# Reading a nanobody interface, change by change

The target was the Coat F domain protein from Moorella, or possibly one domain of it: MDWRDKIRRVLELDQTELALWSEIAAGAPSEKLRAIIRAMMEREREEMRALQSILTSHGGWYPGPAGPSGYPPYSEKD

The starting binder was a 125-residue nanobody: QVQLQESGGGLVQAGGSLRLSCTTSGFSFIVSVLSWFRQAPGEEREFVGAIRVSSGSTDYADSVKGRFTISRDNAKNTFYLQMNSLKTEDTAVYYCAAMAGFTKDTRDPELYLYWGQGTQVTVSS

Here is the predicted structure of the unmutated complex.
């Protein structure tokens, strides 16, 4: 429970980070920098998918609207 | 493994209706946002609409508001796009997508971890 809850929180932080990187890429001054950032984002998506696979394999999921996906944004305490 | 699969595409006359389904085959994780995107030939992928799993709150592109409705069947891990008053401009490949974490930005395709293969919708005049 505790370690799996921490993985879920990492996923929420990763989602926020991904959104910020997408904004950074859109504002980047060169195509070379945009390509680097987008490659970093793809690796991040791969890591997030791996973390979800870990949770799936270890019974760390909860259903729909009442679960940790309904937790406050990472900036709040739980 | 997690897969998203669209179904229900086809040919329909303008003014008609069509319902698309997105099924999460092998689904064993919780998603925070489910969305529909579409892409016509020679155009960029366009946001259609999204539903937040926790609240049921929906968001729609201006071009489809009032005509398209997203709904979920929690028991089946399936969500739908009901398309009414179809126009030739709605002709596209429609994709469903899933986002794992919570964020306020649901319209950016770069934030979605999983994508279906797409289903063709063709609206004839």

The site lay on the target's helices, where hydrophobic Leu18, Ala19, Met41 and Met48 sat among polar Gln15, Ser22 and Gln52 and positively charged Arg38, Arg45 and Arg49. The nanobody reached it mainly through its third binding loop, CDR3, with help from CDR1. Residues are numbered sequentially along each chain, not by an antibody scheme.

All structures and binding effects here were predicted, not measured. Each step was compared with the parent sequence, meaning the best design up to that point.

## 1. Leu113Phe

Leu113Phe, in CDR3, scored below the parent sequence. The leucine had rested against target Arg45, Met48 and Arg49, with a backbone hydrogen bond to Arg49. The variant had no reliable pose, so poor fit of the larger ring was only a possible explanation.

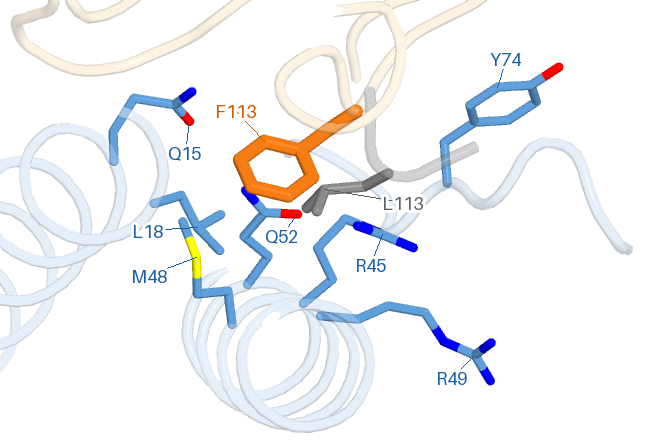
Leu113Phe is shown with the old side chain in gray, the new one in orange and target residues, including Arg45, Met48 and Arg49, in blue. Only one of the repeated predictions is pictured each time, with dashes for its possible hydrogen bonds; the description keeps to bonds found in a majority of the models.

## 2. Leu113Arg

With Leu113Arg, the nanobody was predicted to bind more weakly. It could not be placed with confidence, but a positive charge would plausibly be unwelcome beside target Arg45 and Arg49.

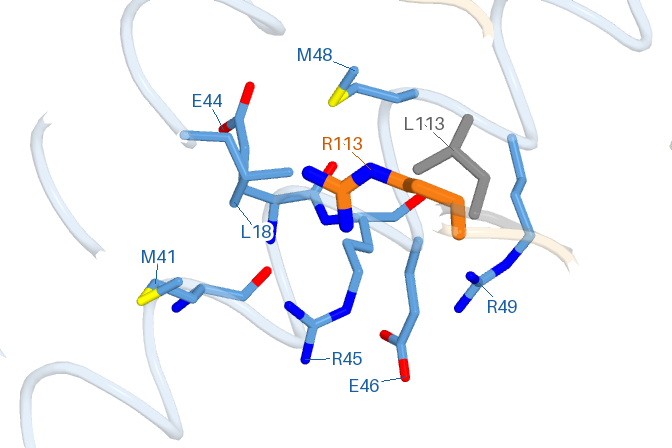
Leu113Arg is laid onto the parent's pose near target Arg45, Met48 and Arg49.

## 3. Thr103Asn + Leu113Asp

The modelled interaction got weaker with Thr103Asn + Leu113Asp. In the parent, CDR3's Thr103 lay against target Gln15. With no dependable pose for the variant, this step could not assign the loss to either change.

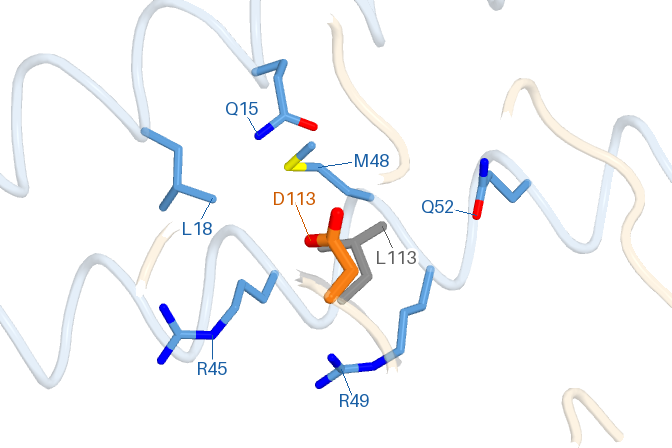
Leu113Asp is overlaid on the parent's pose beside target Arg45, Met48 and Arg49.

## 4. Ser55Thr

Ser55Thr, in CDR2, scored about level with the parent sequence, which was kept. Neither side chain held a steady contact with the target. The pose shifted and binder Ala100 lost touch with target Gln52, at no evident cost.

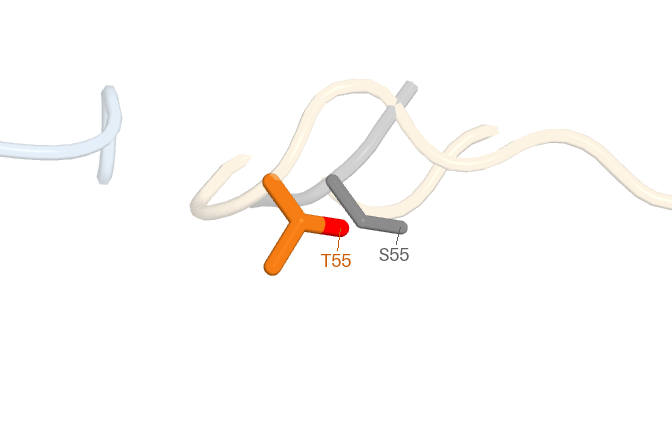
Ser55Thr is shown with no target residue close enough to draw.

## 5. Ser54Glu

Predicted binding hardly moved with Ser54Glu, also in CDR2. The serine had no stable partner, and the glutamate only grazed target Pro65. In the shifted pose, binder Ser28 met target Trp61 while binder Thr103 left target Gln15.

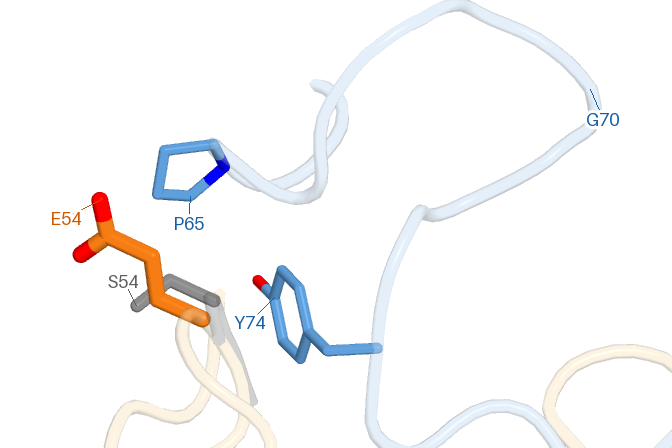
Ser54Glu appears with target Pro65, Gly70 and Tyr74.

## 6. Ser54Ile

Ser54Ile left the modelled interaction about as strong as before. Unlike serine, the isoleucine lay against target Glu76 and made a backbone hydrogen bond to it, while binder Ala100 lost target Gln52. New contacts outside the helical site brought no net benefit.

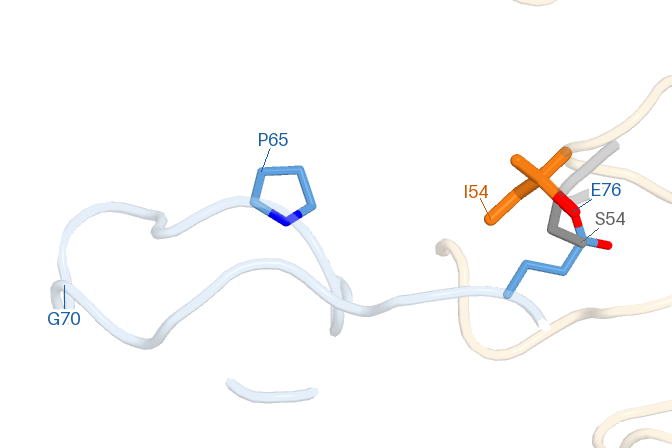
Ser54Ile appears with target Pro65, Gly70 and Glu76.

## 7. Ala100Pro

The CDR3 variant Ala100Pro was predicted to bind more weakly. Alanine had touched target Gln52, whereas the proline variant gave no trustworthy pose. Proline restricts the backbone and lacks an amide hydrogen, either of which might have disturbed the loop.

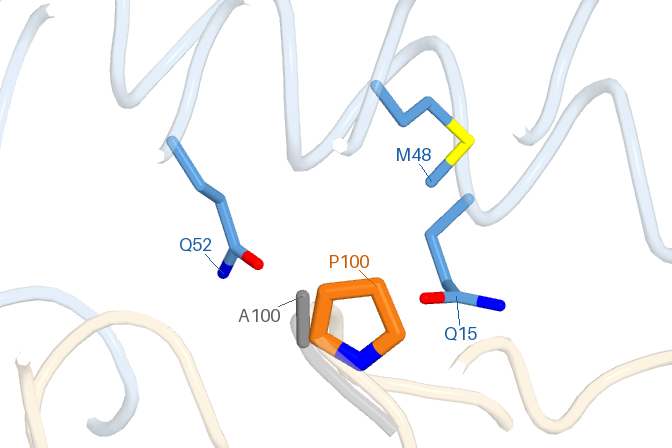
Ala100Pro is laid onto the parent's pose near target Gln15, Met48 and Gln52.

## 8. Ala100Phe + Asp108Asn

Ala100Phe + Asp108Asn scored above the parent sequence, and both CDR3 changes were carried forward. Where alanine had packed against target Gln52, phenylalanine only brushed Gln15 and Gln52. Binder Asn108 kept the aspartate's hydrogen bond to target Ser22.

As the pose shifted, binder Glu110 gained a hydrogen bond to target Ser22 and lost its salt bridge to Arg45, and binder Gly101 and Thr103 lost their contacts with target Gln15. These contacts did not explain the gain, and neither change could be credited alone.

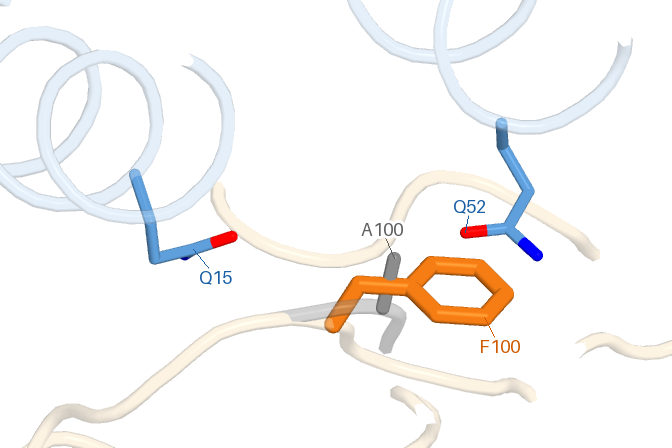
Ala100Phe is shown beside target Gln15 and Gln52.

## 9. Val31Asp

With Val31Asp, in CDR1, the modelled interaction got much stronger, and the variant became the parent sequence. Neither residue contacted the target steadily in this comparison, but the pose moved. Binder Phe100 and Phe102 gained backbone hydrogen bonds to target Gln15, and Phe102 settled against target Leu11.

In exchange, binder Ile30, Glu110 and Leu111 gave up packing or hydrogen bonds with target Gln52, Ser22 and Gln15, respectively. The benefit may have come indirectly, from a reseated CDR3.

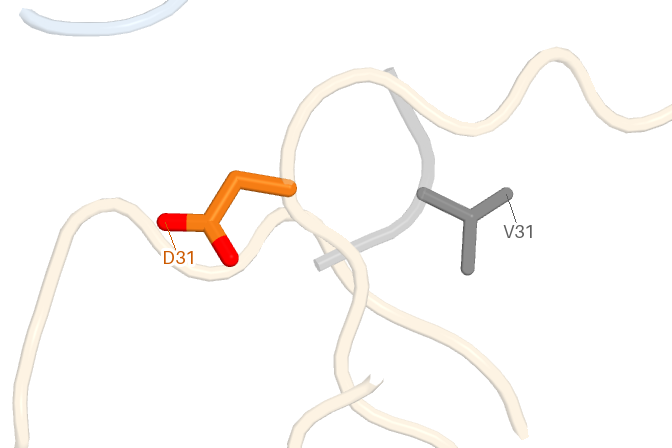
Val31Asp is shown with the old binder laid onto the new pose and no target residue near enough to draw.

## 10. Ser28Thr

Ser28Thr made little difference to predicted binding. This CDR1 position traded a faint contact with target Trp61 for equally faint ones with Gln52 and Thr56, apparently giving the extra methyl group little to do.

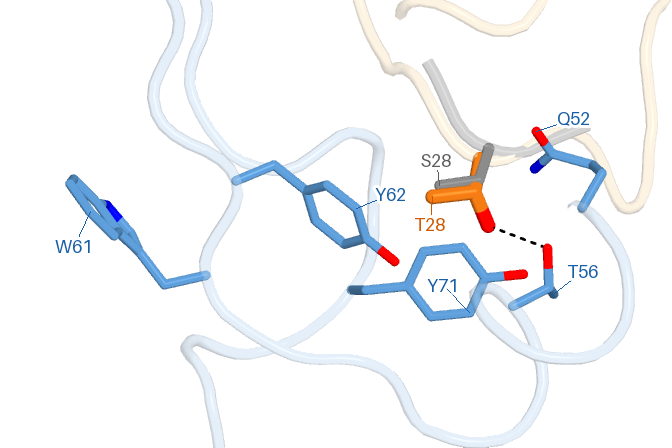
Ser28Thr appears among target residues including Gln52, Thr56 and Trp61.

## 11. Thr103Leu

Thr103Leu scored far below the parent sequence. Leucine packed against target Gln15 as threonine had, but the pose shifted and binder Phe100 lost its backbone hydrogen bond to that glutamine. A bulkier, wholly nonpolar side chain may have upset the loop's fit around this polar residue.

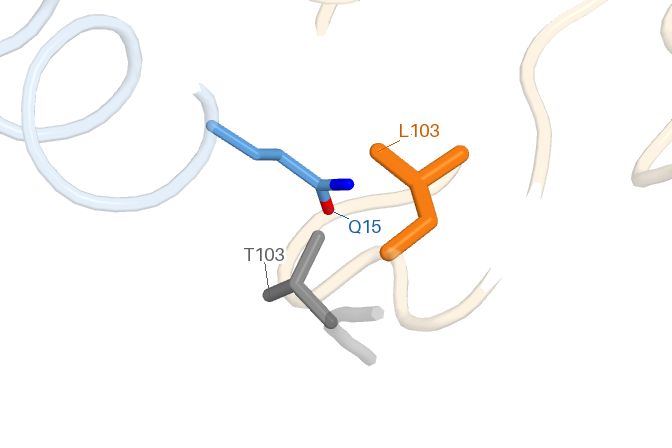
Thr103Leu is shown beside target Gln15.

## 12. Glu110Asp

The CDR3 variant Glu110Asp was predicted to bind more tightly and became the parent sequence. Aspartate kept the salt bridge to target Arg38, the packing against Ser22 and Met41, and the backbone hydrogen bond to Arg45. It lost the salt bridge to Arg45 but added a hydrogen bond to Ser22.

Elsewhere, binder Gly26 gained a backbone hydrogen bond to target Gln52. The same charge on a shorter side chain seemed to fit this spot better.

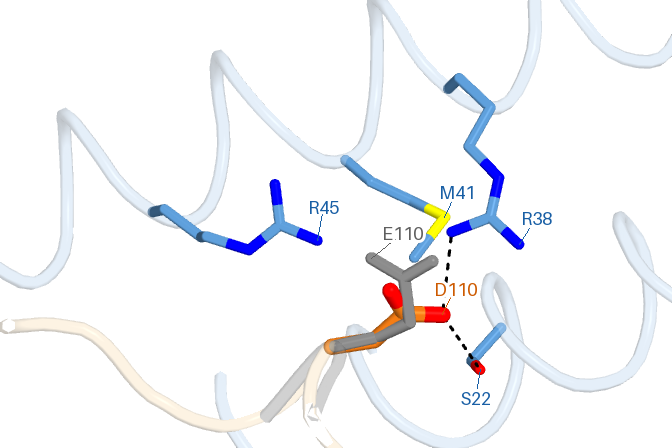
Glu110Asp is shown with target Ser22, Arg38, Met41 and Arg45.

## 13. Leu113Asp

Leu113Asp, now on its own, made the modelled interaction much weaker. Aspartate kept the backbone hydrogen bond to target Arg49 and added a hydrogen bond to Gln52, but leucine's packing against Arg45 and Met48 was gone. In the altered pose, binder Phe100 and Phe102 left target Leu11, and binder Gly26 lost its bond to target Gln52.

Nearby arginines did not make this a good place for an acid. Their hydrocarbon stems, together with the methionine, probably offered a surface better suited to leucine.

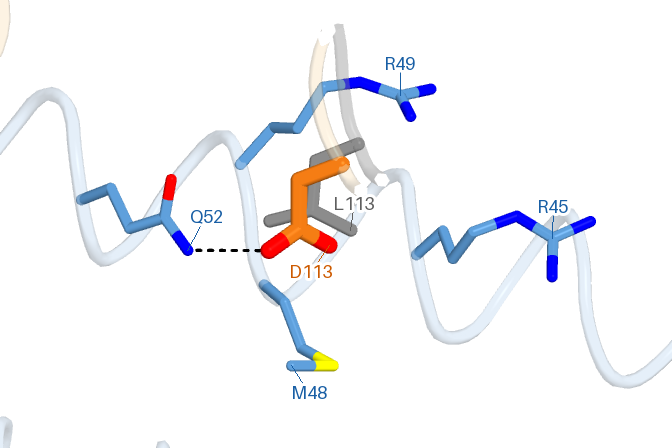
Leu113Asp is shown with target Arg45, Met48, Arg49 and Gln52.

## 14. Gly26Leu

Gly26Leu, in CDR1, scored about the same as the parent sequence. Glycine's backbone hydrogen bond to target Gln52 gave way to leucine packing against that residue, seemingly an even trade.

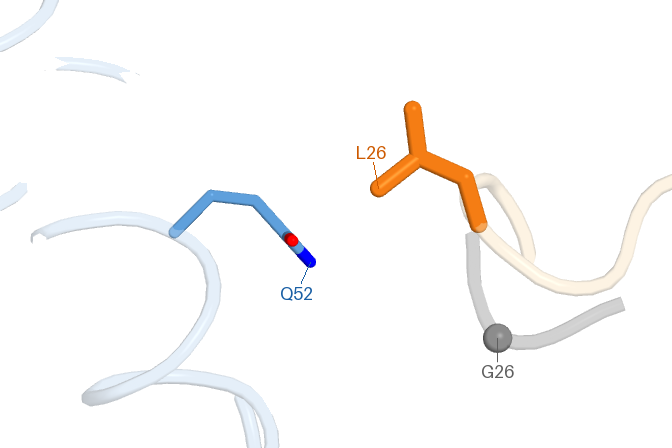
Gly26Leu appears next to target Gln52.

## 15. Phe100Asn

Predicted binding held roughly steady with Phe100Asn. The ring's packing against target Leu11, Met48 and Gln52 disappeared, but asparagine kept the backbone hydrogen bond to Gln15 and made a hydrogen bond to Gln52. As the pose moved, binder Gly26 and Tyr114 lost their bonds to target Gln52, with Tyr114 leaning against it instead. The ring thus looked replaceable, though Phe100 stayed in the parent sequence.

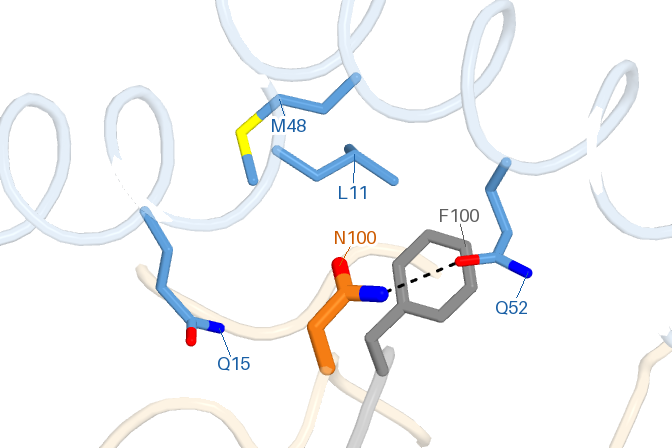
Phe100Asn is shown with target Leu11, Gln15, Met48 and Gln52.

## 16. Tyr114Asn

With Tyr114Asn, in CDR3, the modelled interaction was essentially unchanged. Asparagine lost tyrosine's packing against target Arg49 but preserved the hydrogen bond to Gln52, which may have been enough.

The pose shifted, bringing binder Ser28 against target Trp61 and breaking binder Gly26's bond to target Gln52. At target Gln15, binder Phe102 lost its backbone hydrogen bond and Thr103 switched from packing to hydrogen bonding.

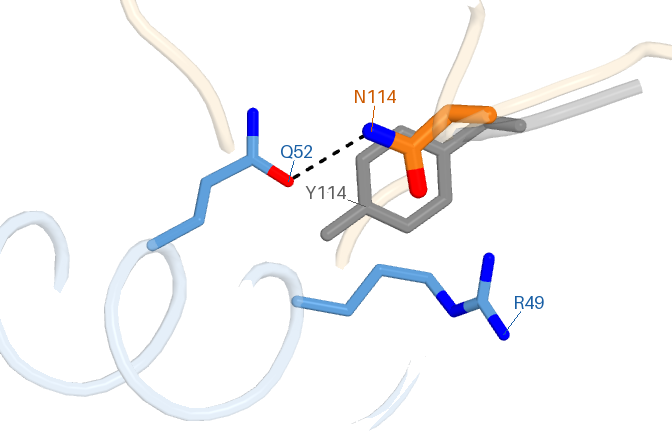
Tyr114Asn appears with target Arg49 and Gln52.

## 17. Ile30Thr

Ile30Thr, in CDR1, scored on a par with the parent sequence. Isoleucine had no lasting contact in this parent, and threonine only skimmed target Tyr62 and Gly64, outside the helical site.

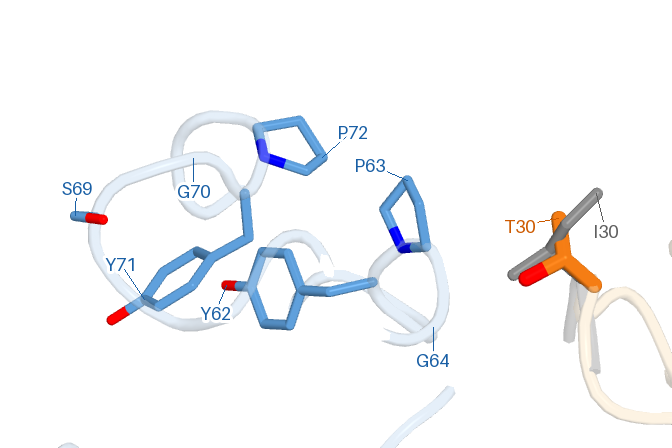
Ile30Thr is shown near target residues including Tyr62, Pro63 and Gly64.

## 18. Asp110Ser

Asp110Ser weakened the modelled interaction. Serine retained the backbone hydrogen bond to target Arg45 but lost the salt bridge to Arg38 and the contacts with Ser22 and Met41. The pose shifted too, rearranging binder Phe102 and Thr103 at target Gln15 as in step 16. Since that rearrangement had been tolerated there, the missing aspartate contacts were the likelier cause.

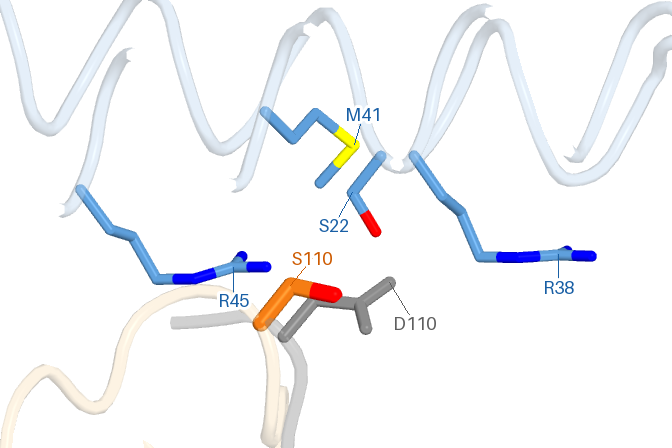
Asp110Ser is shown with target Ser22, Arg38, Met41 and Arg45.

## 19. Ile30Met

By the model, the Ile30Met variant was about as likely to bind as the parent sequence, which was retained. Methionine reached target Tyr74 where isoleucine had no steady partner, but this peripheral contact seemed to add little.

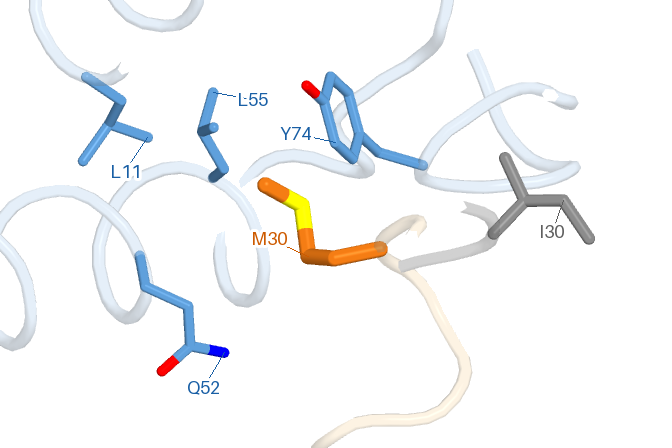
Ile30Met is shown with the old binder laid onto the new pose, near target Leu11, Gln52, Leu55 and Tyr74.

## The final design

The best design came from step 12 and carried Val31Asp + Ala100Phe + Asp108Asn + Glu110Asp. It scored far above the start, with a confidently predicted interface. In this complex, binder Asp31 formed a salt bridge with target Arg8, another possible reason for the gain in step 9, although no such steady contact appeared then.

Its sequence was: QVQLQESGGGLVQAGGSLRLSCTTSGFSFIDSVLSWFRQAPGEEREFVGAIRVSSGSTDYADSVKGRFTISRDNAKNTFYLQMNSLKTEDTAVYYCAAMFGFTKDTRNPDLYLYWGQGTQVTVSS

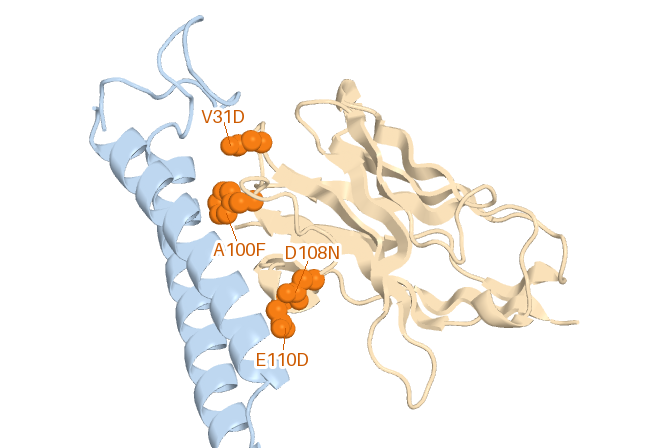
The whole final complex is shown with the target in pale blue, the binder in pale orange and the side chains that differ from the start as orange spheres.

## What this target wants from a binder

The predictions favored an interface carried by CDR3. Binder position 113 did best with leucine against target Arg45 and Met48. Position 110 favored a short acid by target Arg38 and Ser22, with aspartate ahead of both glutamate and serine. Binder positions 100 and 102 made backbone hydrogen bonds to target Gln15, supported by the small, polar Thr103. Binder Leu111 covered target Leu18 and Ala19, and binder Phe102 covered target Leu11, though neither was varied. In CDR1, aspartate was strongly favored over valine at 31.

Binder positions 100 and 114 accepted asparagine in place of an aromatic ring, and the changes tried at 26, 28, 30, 54 and 55 mattered little even when they added contacts. The predictions argued against an aromatic or charged residue at 113, proline at 100, leucine at 103 and removing the acid at 110.